Client: The target is a DNA repair protein, or possibly one domain of it. The site mixes oily and aromatic side chains with charged ones. How does a helical minibinder of 79 residues cover the greasy parts without leaving polar groups stranded?

Target: MNKTKNKHQPESKSHDTIGEQHNGISESQILAWAESILEARFKRSNYITSPSHTREYLSVTLADKEREVFCMIYLDSQHGIIDFEILFHGTIDAASVYPREVVKSALKYNAAAIILAHNHPSGSPEPSSADKRITDQIITALKTVDIRVLDHLIVGGTQSISFAELGLL

Starting binder: MSRRARQVRRALARLRRLGGDDRIQRINFRLHLAFQSVLERAARGETEGVESDLSQLLEIVERVIGIAERQRRRARRRQ

Consultant: It starts by laying its second and third helices across the site. All the structures and outcomes we discuss are computed predictions, and none is a laboratory measurement. Each round's swaps are made in the binder and judged against the reference, the best design so far.

Client: What happens with L33I and Q56I?

Consultant: Predicted affinity stays about the same. In the second helix, isoleucine 33 keeps the target's I81 but loses its I48. In the third, Q56 lies against the target's I37, R41 and F42 and hydrogen-bonds to that arginine; isoleucine merely rests on the arginine. The starting design remains the reference.

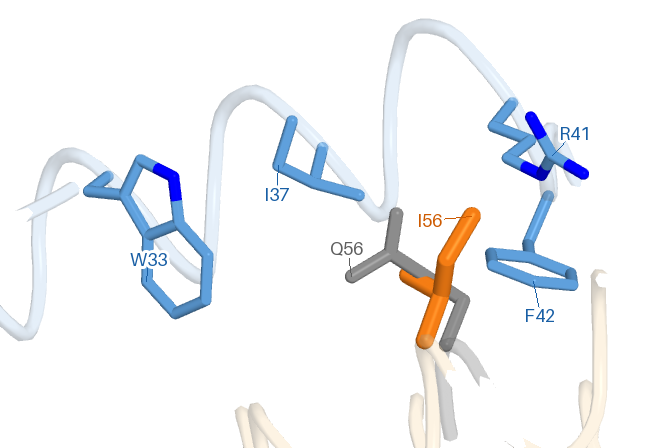
Q56I beside the target's W33, I37, R41 and F42, with the old side chain gray, the new one orange and target residues blue. Only one of the repeated predictions is pictured each time, with dashes for its possible hydrogen bonds; a bond that most other predictions lack is treated as absent in the text.

Client: And Q25G with F29Y, both in the second helix?

Consultant: The pair is predicted to impair binding and is dropped. Glycine gives up the glutamine's contact with the target's I86. The binder's F29 nestles among the target's Y57, I73, I81 and F84; tyrosine adds a hydrogen bond to the target's T54 but loses I73. The hydroxyl may fit poorly, or glycine may loosen the helix.

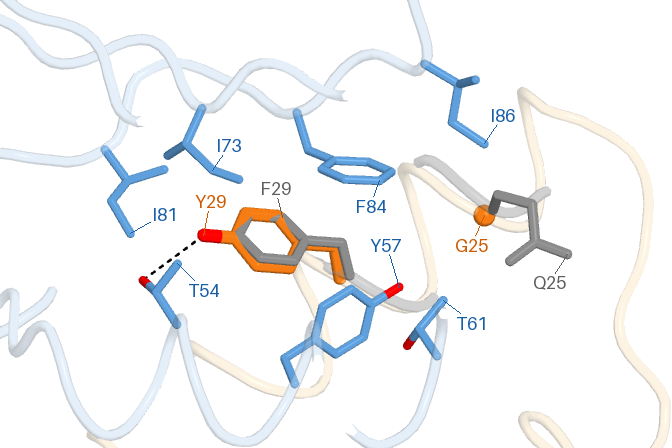
F29Y and Q25G with the target's T54, Y57, T61, I73, I81, F84 and I86.

Client: How do I27V and R44A fare?

Consultant: They come out level in the prediction, so the reference stands. Valine, a carbon shorter, still meets the target's E35 but no longer its L31. The binder's R44 only grazes the target's Y47, so alanine has little to lose.

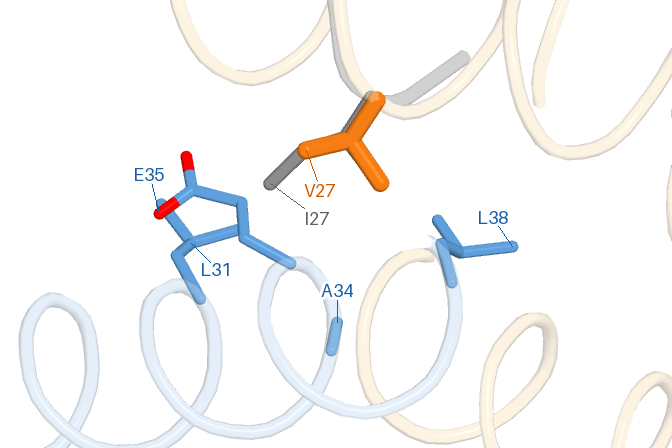
I27V near the target's L31, A34, E35 and L38.

Client: What about Q56L alone?

Consultant: No real change in binding is predicted, and the swap is left out. Leucine retains only the target's I37, and hydrogen bonds to the target's R41 vanish from both binder positions 56 and 52. Those bonds seem dispensable, perhaps because water competes for them.

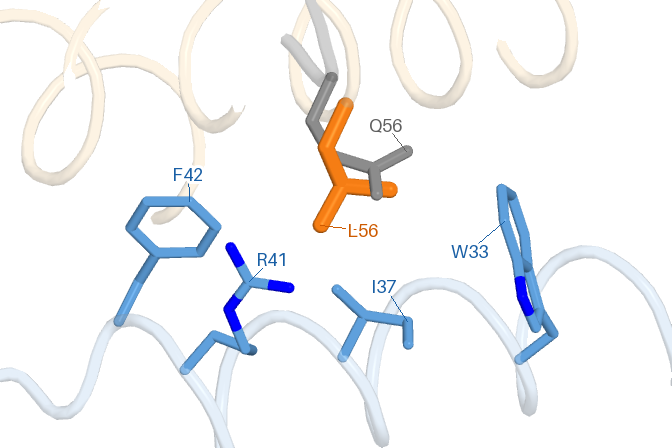
Q56L among the target's W33, I37, R41 and F42.

Client: What does R41Y do, at the binder's own position 41?

Consultant: Predicted affinity holds steady, as does the reference. Neither side chain makes lasting contact with the target from this part of the second helix. Nearby binder residues pick up the target's H53 and S45, with no evident benefit.

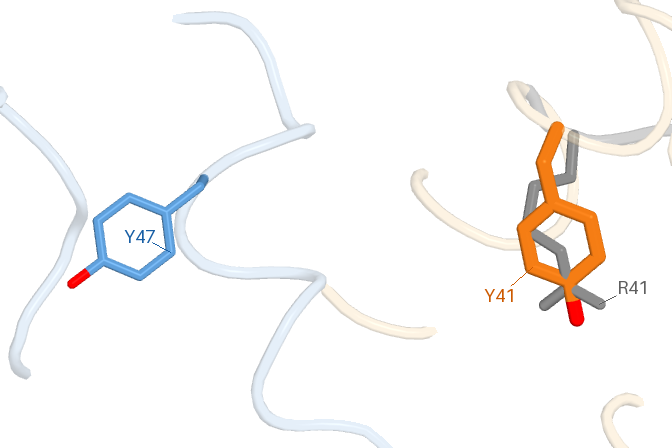
The binder's R41Y and the target's Y47.

Client: How does R26Y turn out?

Consultant: It is predicted to diminish binding, so we keep arginine, which forms a salt bridge from the second helix to D83 on a target strand. Tyrosine touches that aspartate but cannot pair with its charge, a plausible cause. The hydrogen bond from the binder's D22 to the target's H89 also disappears.

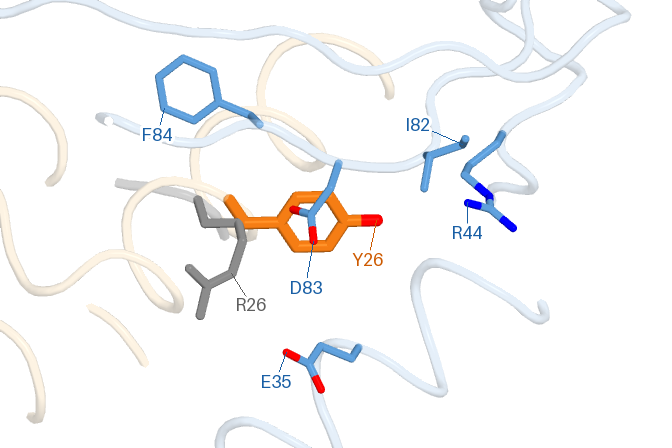
R26Y with the target's E35, R44, I82, D83 and F84.

Client: Suppose we make L31I in the binder?

Consultant: The prediction is a tie, and the swap is not kept. Both isomers rest on the target's L38, which the binder's I60 now reaches too. Moving a branch within an oily side chain seems to matter little here.

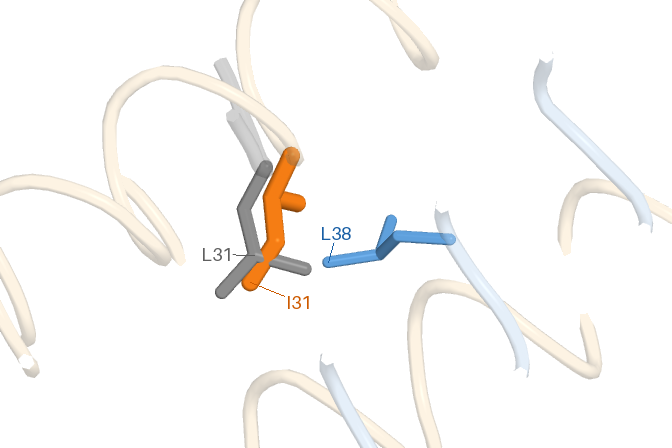
The binder's L31I next to the target's L38.

Client: What about S52R together with D53N?

Consultant: Binding is predicted to be much the same, leaving the reference in place. From the third helix, S52 hydrogen-bonds to the target's R41 and D53 forms a salt bridge with it. The new arginine brings a like charge close, while asparagine offers a neutral hydrogen bond and still touches the target's F42. The contacts look less favorable, so they do not explain the tie.

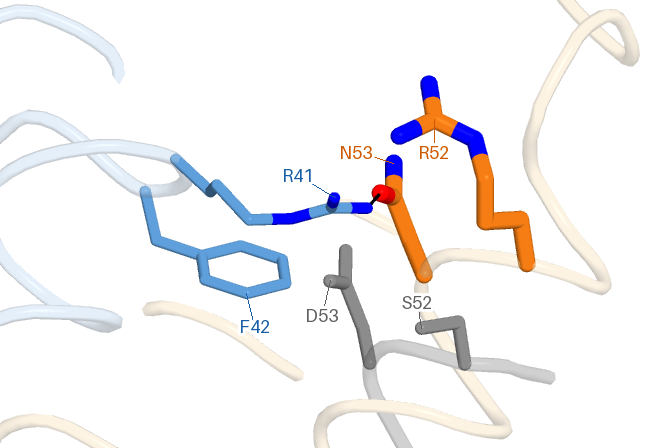
D53N and S52R by the target's R41 and F42.

Client: And F29D with D53F?

Consultant: That design comes out behind in the prediction and is set aside. The binder shifts, and aspartate 29 ends up on the target's V60, outside the hydrophobic pocket. Phenylalanine 53 leans on the target's R41 with no salt bridge. Burying a carboxylate is costly, which could explain the move, though either swap may contribute.

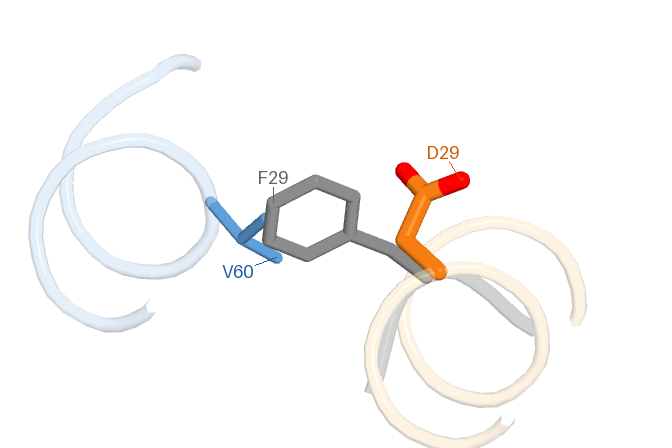
F29D and the target's V60, with the old binder overlaid on the new pose.

Client: What comes of I67V?

Consultant: Predicted affinity is essentially unchanged, and isoleucine stays. From the third helix, valine reaches the same target residues, E27, I30 and L31, so the extra carbon appears unnecessary.

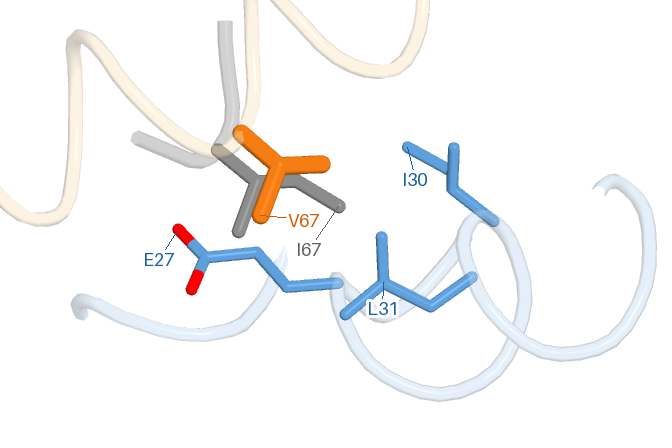
I67V against the target's E27, I30 and L31.

Client: How about D22Q and H32F?

Consultant: Together they are predicted to improve binding, and this design becomes the reference. At the start of the second helix, D22 touches the target's I86 and hydrogen-bonds to its H89; glutamine instead bonds to the target's backbone at F84 and lies against E85. Further along, H32 meets only the target's Y57, whereas phenylalanine also covers H53 and E56. Removing a negative charge near a glutamate could help, as could the broader ring contact, but neither swap is tested alone.

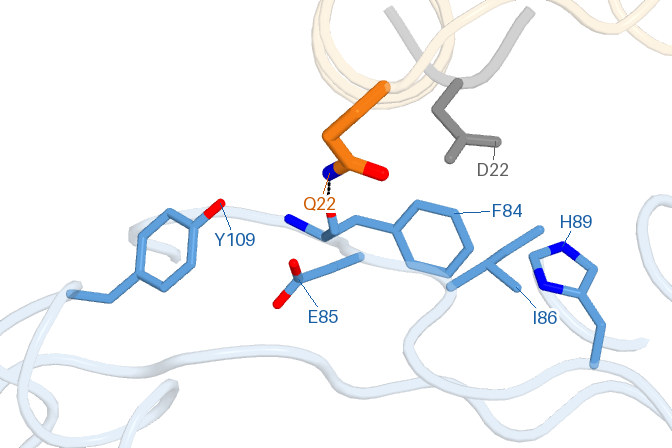
D22Q with the target's F84, E85, I86, H89 and Y109.

Client: On that reference, what do I27A and R30Y do?

Consultant: Predicted affinity decreases, so neither is kept. Alanine loses the target's L31 and E35 and just brushes L38. Tyrosine keeps the arginine's contact with the target's L38, adds F42 and hydrogen-bonds to the backbone of I82. The gap at binder position 27, or the lost positive charge near target acids, may outweigh those gains.

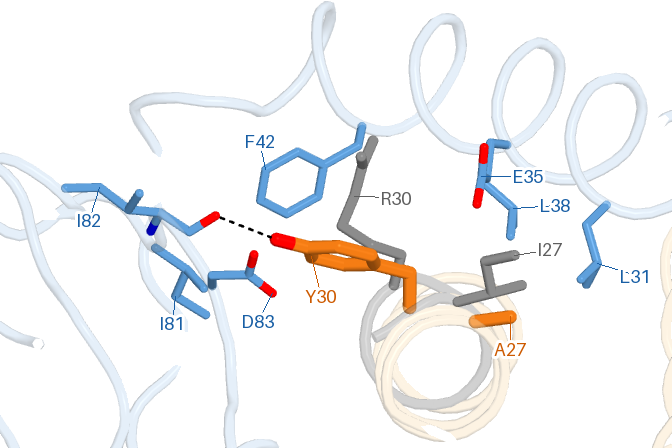
R30Y and I27A amid the target's L31, E35, L38, F42, I81, I82 and D83.

Client: And F29R by itself?

Consultant: It is predicted to impair binding, and phenylalanine stays. The ring's contacts with the target's Y57, I73, I81 and F84 all go, arginine finds no stable partner, and the binder repositions. This swap isolates position 29, and suggests that the pocket anchors the binder and is a poor home for a charge.

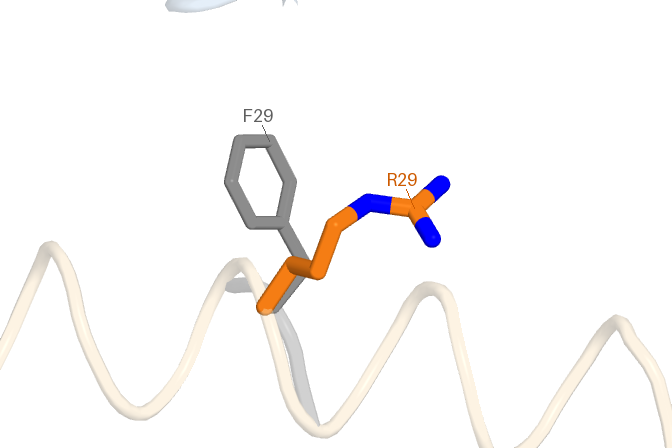
F29R, with the old binder overlaid on the new pose and no target residue near enough to draw.

Client: What happens with R23F and L33F?

Consultant: They finish even with the reference in the prediction and are not adopted. Phenylalanine 23 still lies on the target's L31 and E35, but loses the arginine's hydrogen bond to S28 and salt bridge to E35. Phenylalanine 33 extends beyond the target's I81 to S45, H53 and T54, and the binder's R30 gains salt bridges to the target's E35 and D83. Gains and losses may cancel.

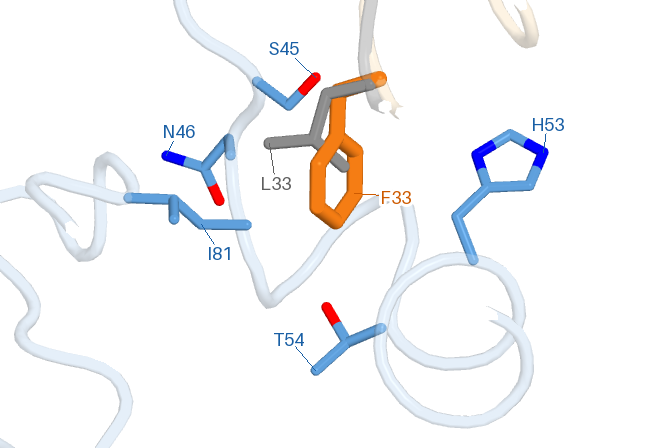
L33F with the target's S45, N46, H53, T54 and I81.

Client: What about L31Q in the binder?

Consultant: This swap is predicted to boost binding and joins D22Q and H32F in the reference. Glutamine rests on the target's L38 just as leucine does, so its own contacts do not explain the gain. A subtle reseating might: the binder's F29 now touches the target's D83, its L33 the target's H53 and its I60 the target's L38, while its Q25 loses contact.

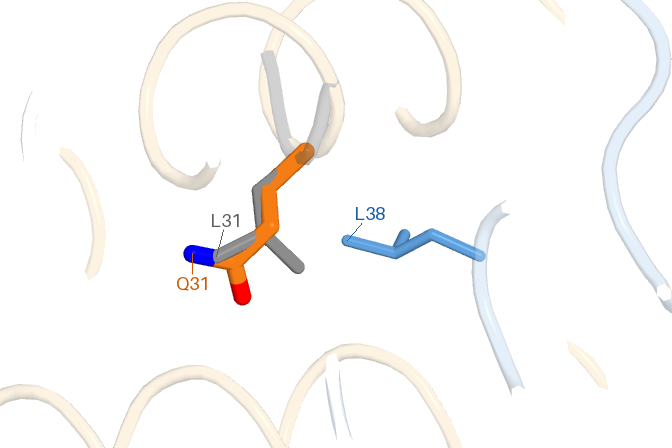
The binder's L31Q beside the target's L38.

Client: And N28I?

Consultant: Predicted affinity decreases, and we retain asparagine. It hardly meets the target's Y57, while isoleucine settles against that ring. However, the binder's L33 and A34 lose the target's H53 and F42, respectively, and the R41 side chains of the two proteins bring like charges together. The new contact may come at the expense of the wider fit.

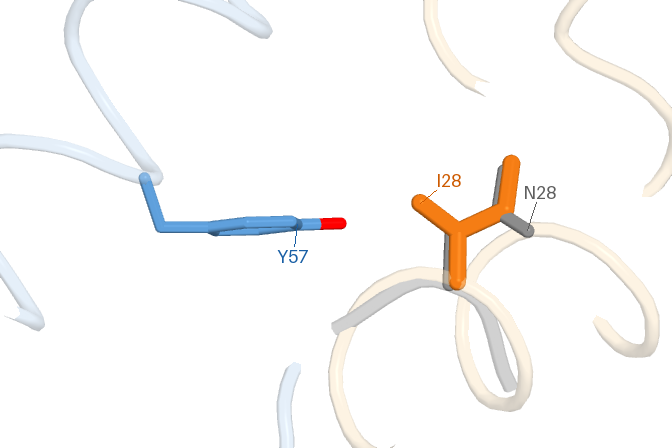
N28I next to the target's Y57.

Client: Which design is best overall?

Consultant: The one carrying D22Q, L31Q and H32F. It comes out ahead of the start in the prediction, with a confidently modelled interface.

Final binder: MSRRARQVRRALARLRRLGGDQRIQRINFRQFLAFQSVLERAARGETEGVESDLSQLLEIVERVIGIAERQRRRARRRQ

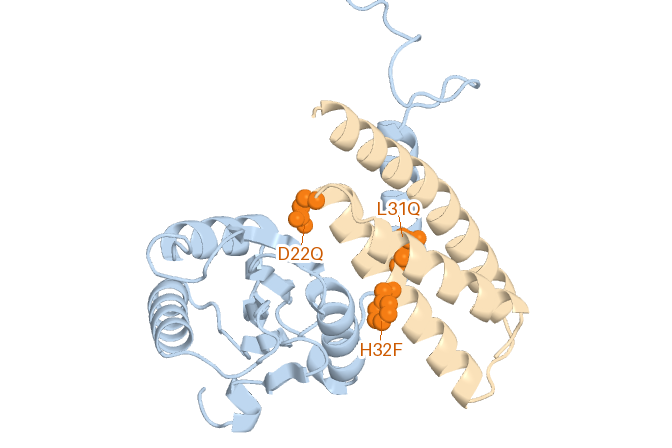
The final complex, with the target pale blue, the binder pale orange and side chains that differ from the start as orange spheres.

Client: So what does this target want from a binder?

Consultant: The predictions favor phenylalanine at binder position 29, in the pocket of the target's Y57, I73, I81 and F84, and arginine at 26, near the target's D83. They also favor glutamine at 22 paired with phenylalanine at 32, and glutamine at 31, against the target's L38. The binder's I60 and I67 supply oily contact along the target helix from I30 to L38, and its R70 and R74 pair with the target's E27, though of these only I67 is tested, and valine serves as well.

Binder positions 23, 33, 41, 52, 53 and 56 tolerate some change with no predicted gain. The predictions argue against a charge at 29, tyrosine at 26 and isoleucine at 28. They also disfavor glycine at 25 with tyrosine at 29, and alanine at 27 with tyrosine at 30, so an added hydrogen bond or oily contact is worth judging by what it costs the rest of the interface.